# Designing a minibinder against a DUF1667 domain-containing protein

Our target is a DUF1667 domain-containing protein from a Christensenellaceae bacterium.

Target sequence: MQEREIICVSCPMGCRMTVTLSENEVIKVENNTCKRGETYAKQECISPMRMITAVAPVKGSKTPISVKTEEPIPKDKIMAVMDEINSADFSTPIHIGDTLIEDVASTGVNVIATKTLL

Starting minibinder: GMKEELKKLWEKVLELAKIDEEAAEEAFIEFLEEAALTGKSKEVYKNFYGSPFDLEEQKEKIEKFIESL

The predicted pose of the binder on its target:
């Protein structure tokens, strides 16, 4: 059996939970104050997902563009997502909400601009 | 100069992360944009990303980056 410490981000309490695992299965969650904390802890241990926010270089601009994934992506895909963002050739104009990369790292998730850069 | 300014922005990110995820994310974008203007922009582009779940995991790397300036 393994134990993992997870800090809940689902509410302002920030509960420090202990999750007991056996063979990739959550056995119990302790120190959660609500069901959302328990649900979050189980997801984090089995299939962690992440929203990605990053900055990327833009051709001919000293100012980078800020981007984010539209949806959470698997945590084990983060570096592939970051690699694709950094390999892309972005150029102005870019408008907030523009889809800059479709289906990033085969996640089915798009990367969008979070600011306008002219 | 630039090191001290980045320290202030990072402290702002950490404080906001305790109370407002959306504000913390916006502050982290500001931190990353300023960090990308240093002579170490490649490290910023490759290594640092924002997620409410991952700020604690990246904290040591970010603080080492700031110290290296």
């Amino acid at each position: 059996m393994q134990e993992r410490e997870i800090i809940c981000v689902s509410c302002p309490m920030g509960c420090r939970m202990t999750v007991t695992l056996s063979e990739n299965e959550v056995i119990k969650v302790e120190n959660n104050t609500c069901k959302r904390g328990e649900t979050y802890a189980k997801q984090e241990c089995i299939s962690p997902m992440r929203m990605i926010t990053a900055v990327a270089p833009v051709k001919g601009s000293k100012t980078p563009i800020s981007v984010k994934t539209e949806e959470p992506i698997p945590k084990d895909k983060i570096m592939a997502v970051m690699d694709e963002i950094n390999s892309a050739d972005f150029s102005t104009p870019i408008h907030i909400g523009d889809t800059l990369i479709e289906d990033v790292a085969s996640t089915g998730v798009n990367v969008i601009a979070t600011k306008t850069l002219l | 100069g630039m090191k001290e300014e980045l320290k202030k922005l990072w402290e702002k990110v950490l404080e906001l992360a305790k109370i407002d995820e959306e504000a913390a994310e916006e502050a982290f974008i500001e931190f990353l944009e300023e960090a990308a203007l240093t002579g170490k922009s490649k490290e910023v582009y490759k290594n640092f990303y924002g997620s409410p779940f991952d700020l604690e995991e990246q904290k040591e790397k970010i603080e080492k980056f700031i110290e290296s300036l």

Every structure and outcome here comes from computer prediction, with nothing measured at the bench.

## The binder's loop and third helix

We begin in the binder's loop with G50->V, which is computed to be strongly favorable. G50 makes a backbone-to-backbone hydrogen bond with T53, on a strand of the target. Valine keeps that bond and also rests its side chain against T53, while binder E25 stops leaning on that residue. Valine suits extended backbones, so it may steady this pairing as well as add nonpolar contact. This mutant becomes the running best.

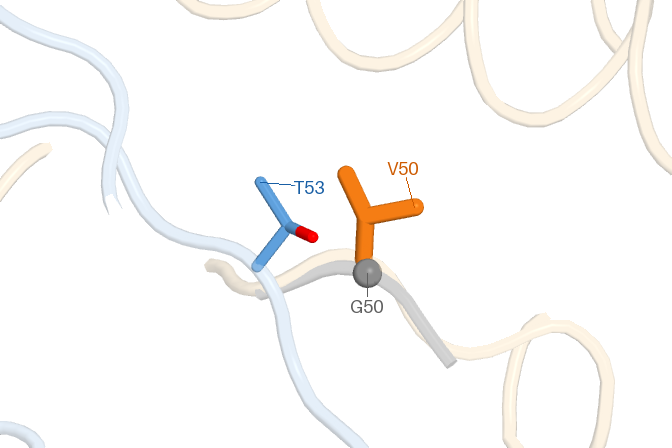
G50->V beside target T53, with the old side chain in gray, the new one in orange and target residues in blue. These views use one predicted model apiece and draw its polar contacts as dashes; the text follows the consensus of the predictions, so the two can differ.

On the binder's third helix, Y45->Q comes out far behind in the prediction. The tyrosine lies across target V55, A56, P57 and P64. Glutamine reaches V55 and P57 and makes a backbone hydrogen bond with N86, but loses A56 and P64. Binder A36 also replaces E33 against P64. A slim, polar side chain probably covers this nonpolar patch poorly.

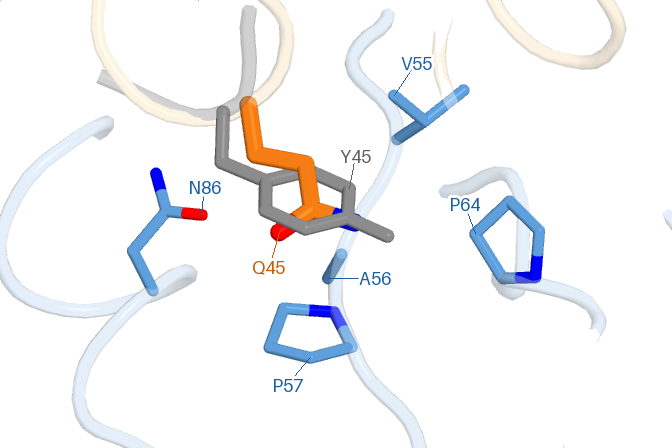
Y45->Q with target V55, A56, P57, P64 and N86.

Back in the loop, F48->Y is about level with the running best by the score. Either ring only grazes target M82, and the added hydroxyl finds no new partner on the target. We keep F48.

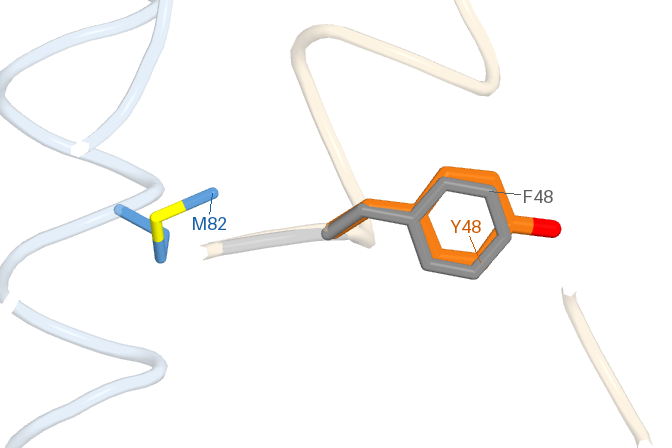
F48->Y with target M82.

Next door, Y49->R badly underperforms in silico. Y49 nestles against target I52, I78 and M82, where a strand meets a helix. Arginine retains only M82, and binder F53 loses its contact with target R50. A flexible, charged side chain seems a poor match for this hydrophobic cluster.

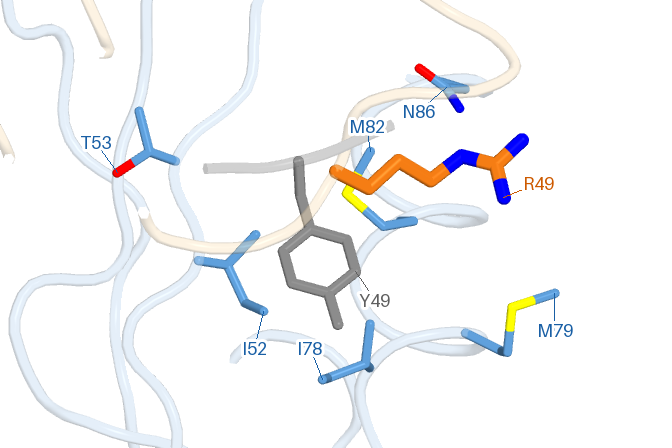
Y49->R with target I52, T53, I78, M79, M82 and N86.

S41->L, in the third helix, is far inferior by the score. Neither serine nor leucine makes lasting contact with the target, and the only contact change is a backbone hydrogen bond gained between binder Y45 and target N86. The contacts don't explain this result.

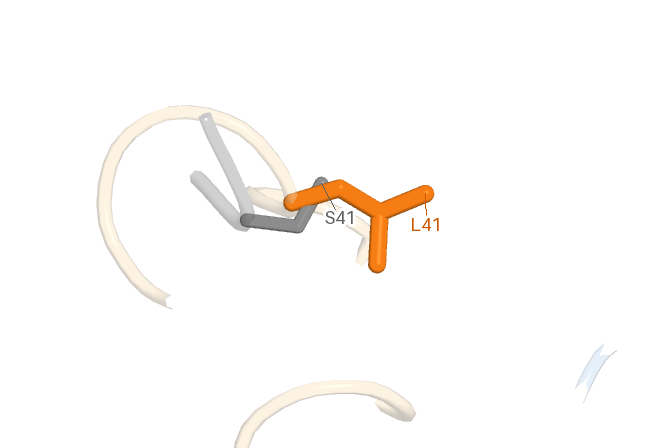
S41->L, with no target residue near enough to be drawn.

The loop mutation F48->L is computed to be unfavorable. Leucine brushes target A54 and M82, where phenylalanine brushes M82 alone, so the interface offers little explanation. Since tyrosine is tolerated, perhaps an aromatic ring here helps the binder hold its own shape.

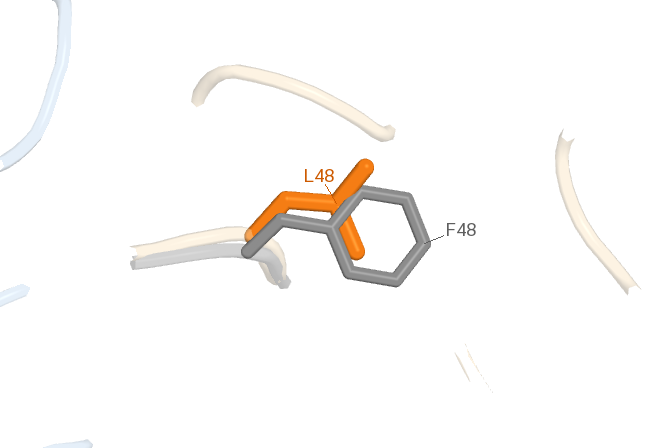
F48->L, with no target residue close enough to appear.

Further along the loop, F53->Y comes out roughly even in the prediction. Both rings sit against target V9 and R50, so the hydroxyl appears to make little difference. The running best is unchanged.

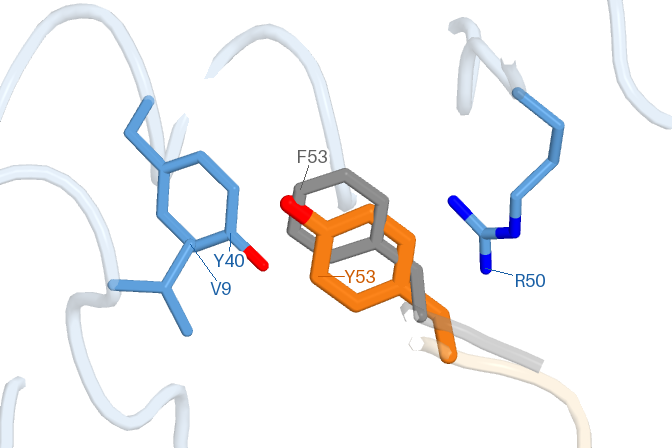
F53->Y with target V9, Y40 and R50.

## The second helix and the surface around target P64

Now take A36->E, in the binder's second helix, which is computed to be highly unfavorable. The alanine makes only glancing contact with target P64. With glutamate, the prediction cannot place the binder reliably, so we have no new contacts to read. There may be too little room for a longer, charged side chain.

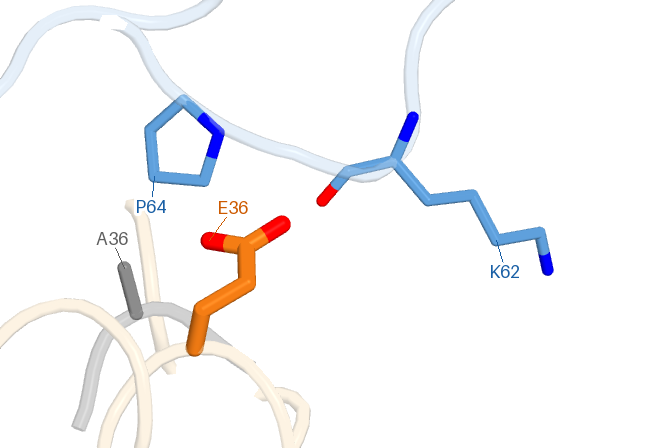
A36->E with target K62 and P64.

One turn away, E33->F performs much like the running best in silico. Glutamate lies against target P64 and forms a salt bridge with K115. Phenylalanine gives up the bridge but spreads over V55, P64, I65 and S66. Elsewhere, binder S51 gains a hydrogen bond to the backbone of target M51, and binder V50 loses its side-chain contact with T53. The gains and losses seem to cancel, and E33 stays.

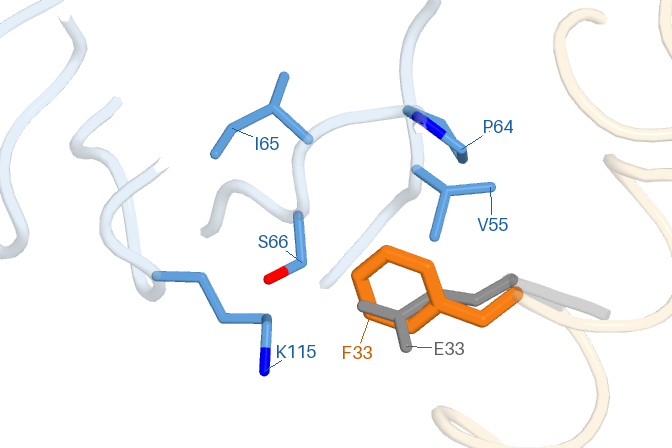
E33->F with target V55, P64, I65, S66 and K115.

## The hydrophobic cluster at target I52, I78 and M82

Returning to the loop, we find that Y49->Q comes out a long way behind in the prediction. Glutamine holds on to target M82 but loses I52 and I78, while binder Y45 gains the backbone hydrogen bond with N86. Glutamine is neutral, so arginine's charge is unlikely to be the whole story at this position.

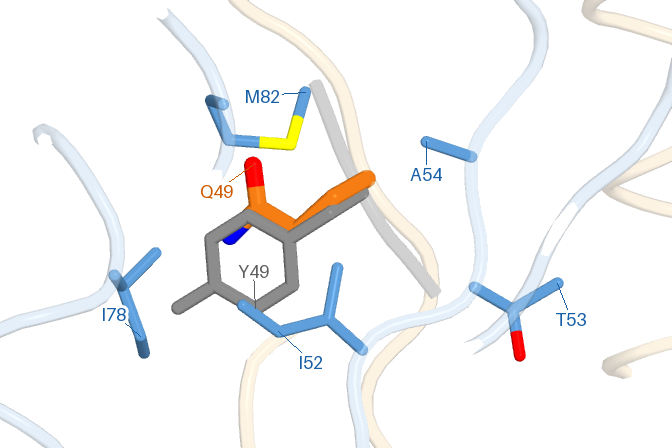
Y49->Q with target I52, T53, A54, I78 and M82.

Y49->H is much inferior by the score. Histidine keeps target I78 and M82 but loses I52, and the bond between binder Y45 and target N86 appears again. A ring alone is apparently insufficient when it is smaller and more polar than tyrosine's.

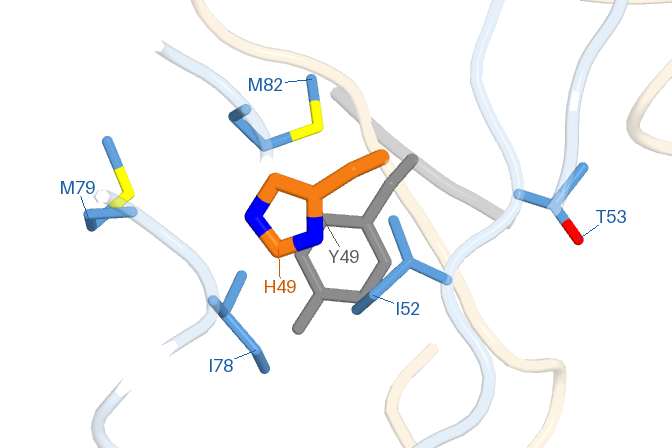
Y49->H with target I52, T53, I78, M79 and M82.

## Around target V55, P64 and M82

In the second helix, E33->D underperforms in silico. Aspartate preserves the salt bridge with target K115 but, being a carbon shorter, no longer lies against P64. Glutamate and phenylalanine both touch that proline, which suggests that reaching it matters more than carrying a charge. Aspartate is also less at home in a helix.

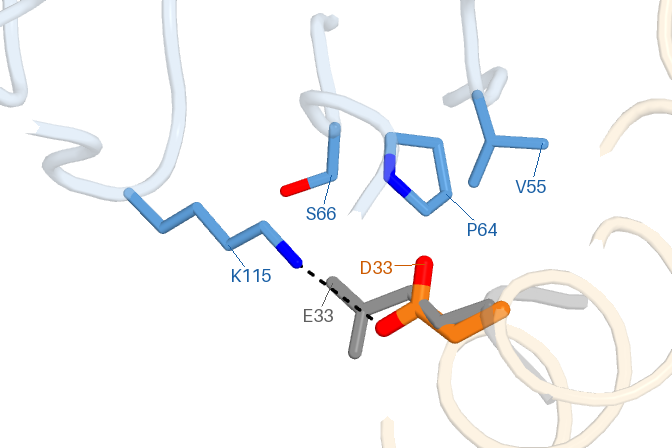
E33->D with target V55, P64, S66 and K115.

In the loop, F48->T is computed to be very unfavorable. Threonine skims target A54 and M82, much as leucine does. Binder E25 gains a hydrogen bond and close contact with target T53, and binder A36 settles against P64, so extra contacts need not mean a better design. The pattern again points to a supporting role for the ring at position 48.

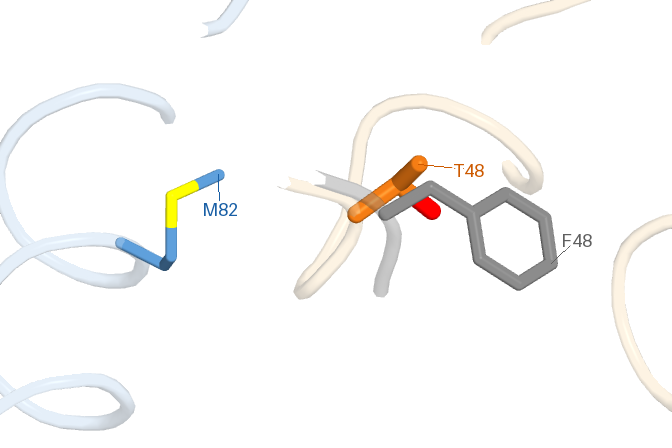
F48->T with target M82.

V44->W, on the third helix, falls far behind in the prediction. Valine lightly touches target V55, whereas tryptophan finds no consistent partner on the target. Binder E33 moves against target K115, but the neighboring binder Y45 loses target A56. The bulky ring may disturb how that tyrosine is seated.

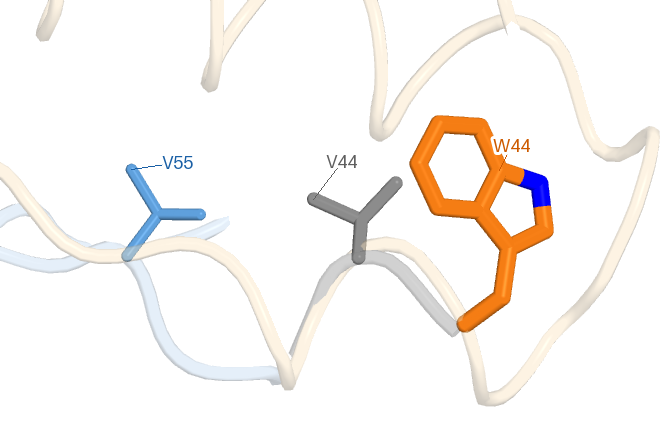
V44->W with target V55.

At the tyrosine itself, Y45->P is inferior by the score, and by a wide margin. The prediction gives no trustworthy placement of this mutant. Proline removes the ring that covers target V55, A56, P57 and P64, and it lacks the backbone NH that helices use for hydrogen bonding. Either could contribute.

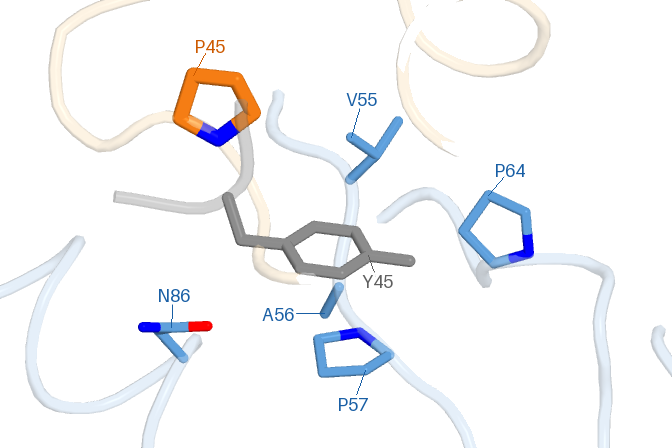
Y45->P laid onto the earlier design's pose, with target V55, A56, P57, P64 and N86.

## The loop beside target R50 and I52

Now consider the loop mutation F53->E, which outperforms the running best in silico. Phenylalanine contacts target V9 and R50, while glutamate contacts R50 alone. A negative charge near that arginine is plausibly helpful, although no salt bridge between them is modelled. The V9 contact appears dispensable. We carry E53 forward, together with V50, as the running best.

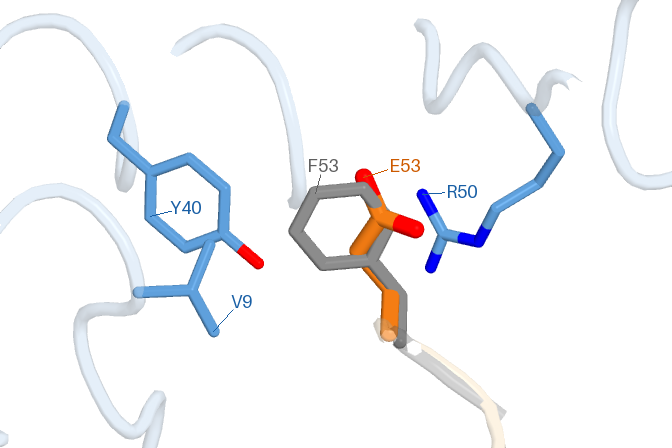
F53->E with target V9, Y40 and R50.

On this background, Y49->L is computed to be strongly unfavorable. Leucine only brushes target I52 and T53, and leaves I78 and M82 behind. Binder I29 and L37 pick up target S66 and K62, respectively, while binder D54 stops resting against target R50. Hydrophobicity alone seems insufficient: all the replacements tried lack tyrosine's combination of reach and a broad, flat face.

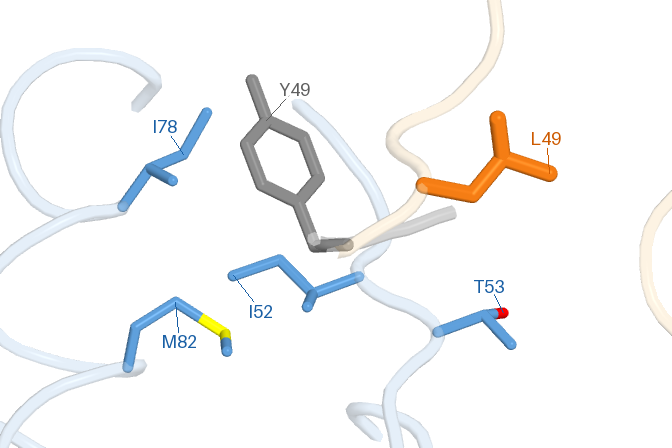
Y49->L with target I52, T53, I78 and M82.

V50->T, also in the binder's loop, comes out far behind the running best in the prediction. Threonine is shaped like valine, with a hydroxyl in place of a methyl. Yet it loses both the backbone hydrogen bond and the side-chain contact with target T53, and lies against target R50 and I52 instead. Binder E25 now hydrogen-bonds to T53. The polar group may favor a shifted arrangement that sacrifices the backbone pairing.

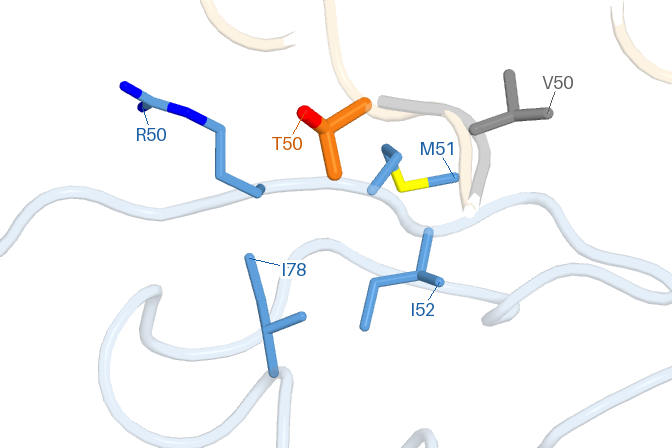
V50->T with target R50, M51, I52 and I78, showing the old binder laid onto the new pose.

## What this target wants from a binder

The best design overall carries G50->V and F53->E. It is far superior to the starting design by the score, and its interface is predicted with confidence.

Final minibinder: GMKEELKKLWEKVLELAKIDEEAAEEAFIEFLEEAALTGKSKEVYKNFYVSPEDLEEQKEKIEKFIESL

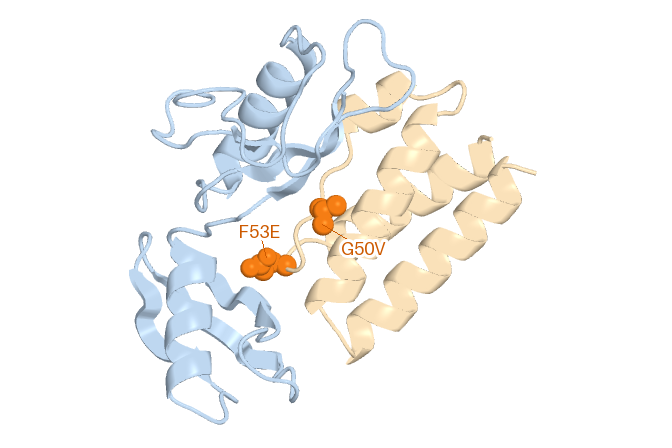
The whole final complex, with the target in pale blue, the binder in pale orange and the side chains that differ from the start as orange spheres.

The predictions favor an interface built on two binder tyrosines and a backbone pairing. Y45 covers target V55, A56, P57 and P64, and Y49 fits against target I52, I78 and M82. Binder position 50 pairs with the backbone of target T53, and does best with nonpolar valine among the residues tried. Binder I29 and L32 add contact with target T53 and V55, though neither is tested by mutation.

Beside target R50, the predictions prefer glutamate to an aromatic ring at binder position 53. Nearby, the untested binder D54 forms modelled salt bridges with target R50 and K75, and binder E57 forms one with K75. Binder position 33 does best with a side chain that reaches target P64, either glutamate or phenylalanine. Position 48 does best with phenylalanine or tyrosine, despite hardly meeting the target.

Finally, the predictions argue against replacing either tyrosine with the non-aromatic or smaller side chains tried, putting threonine at binder position 50, or shrinking positions 33 and 48. They also disfavor the larger residues tried at binder A36, S41 and V44, a reminder that positions with little or no target contact are not necessarily free to change.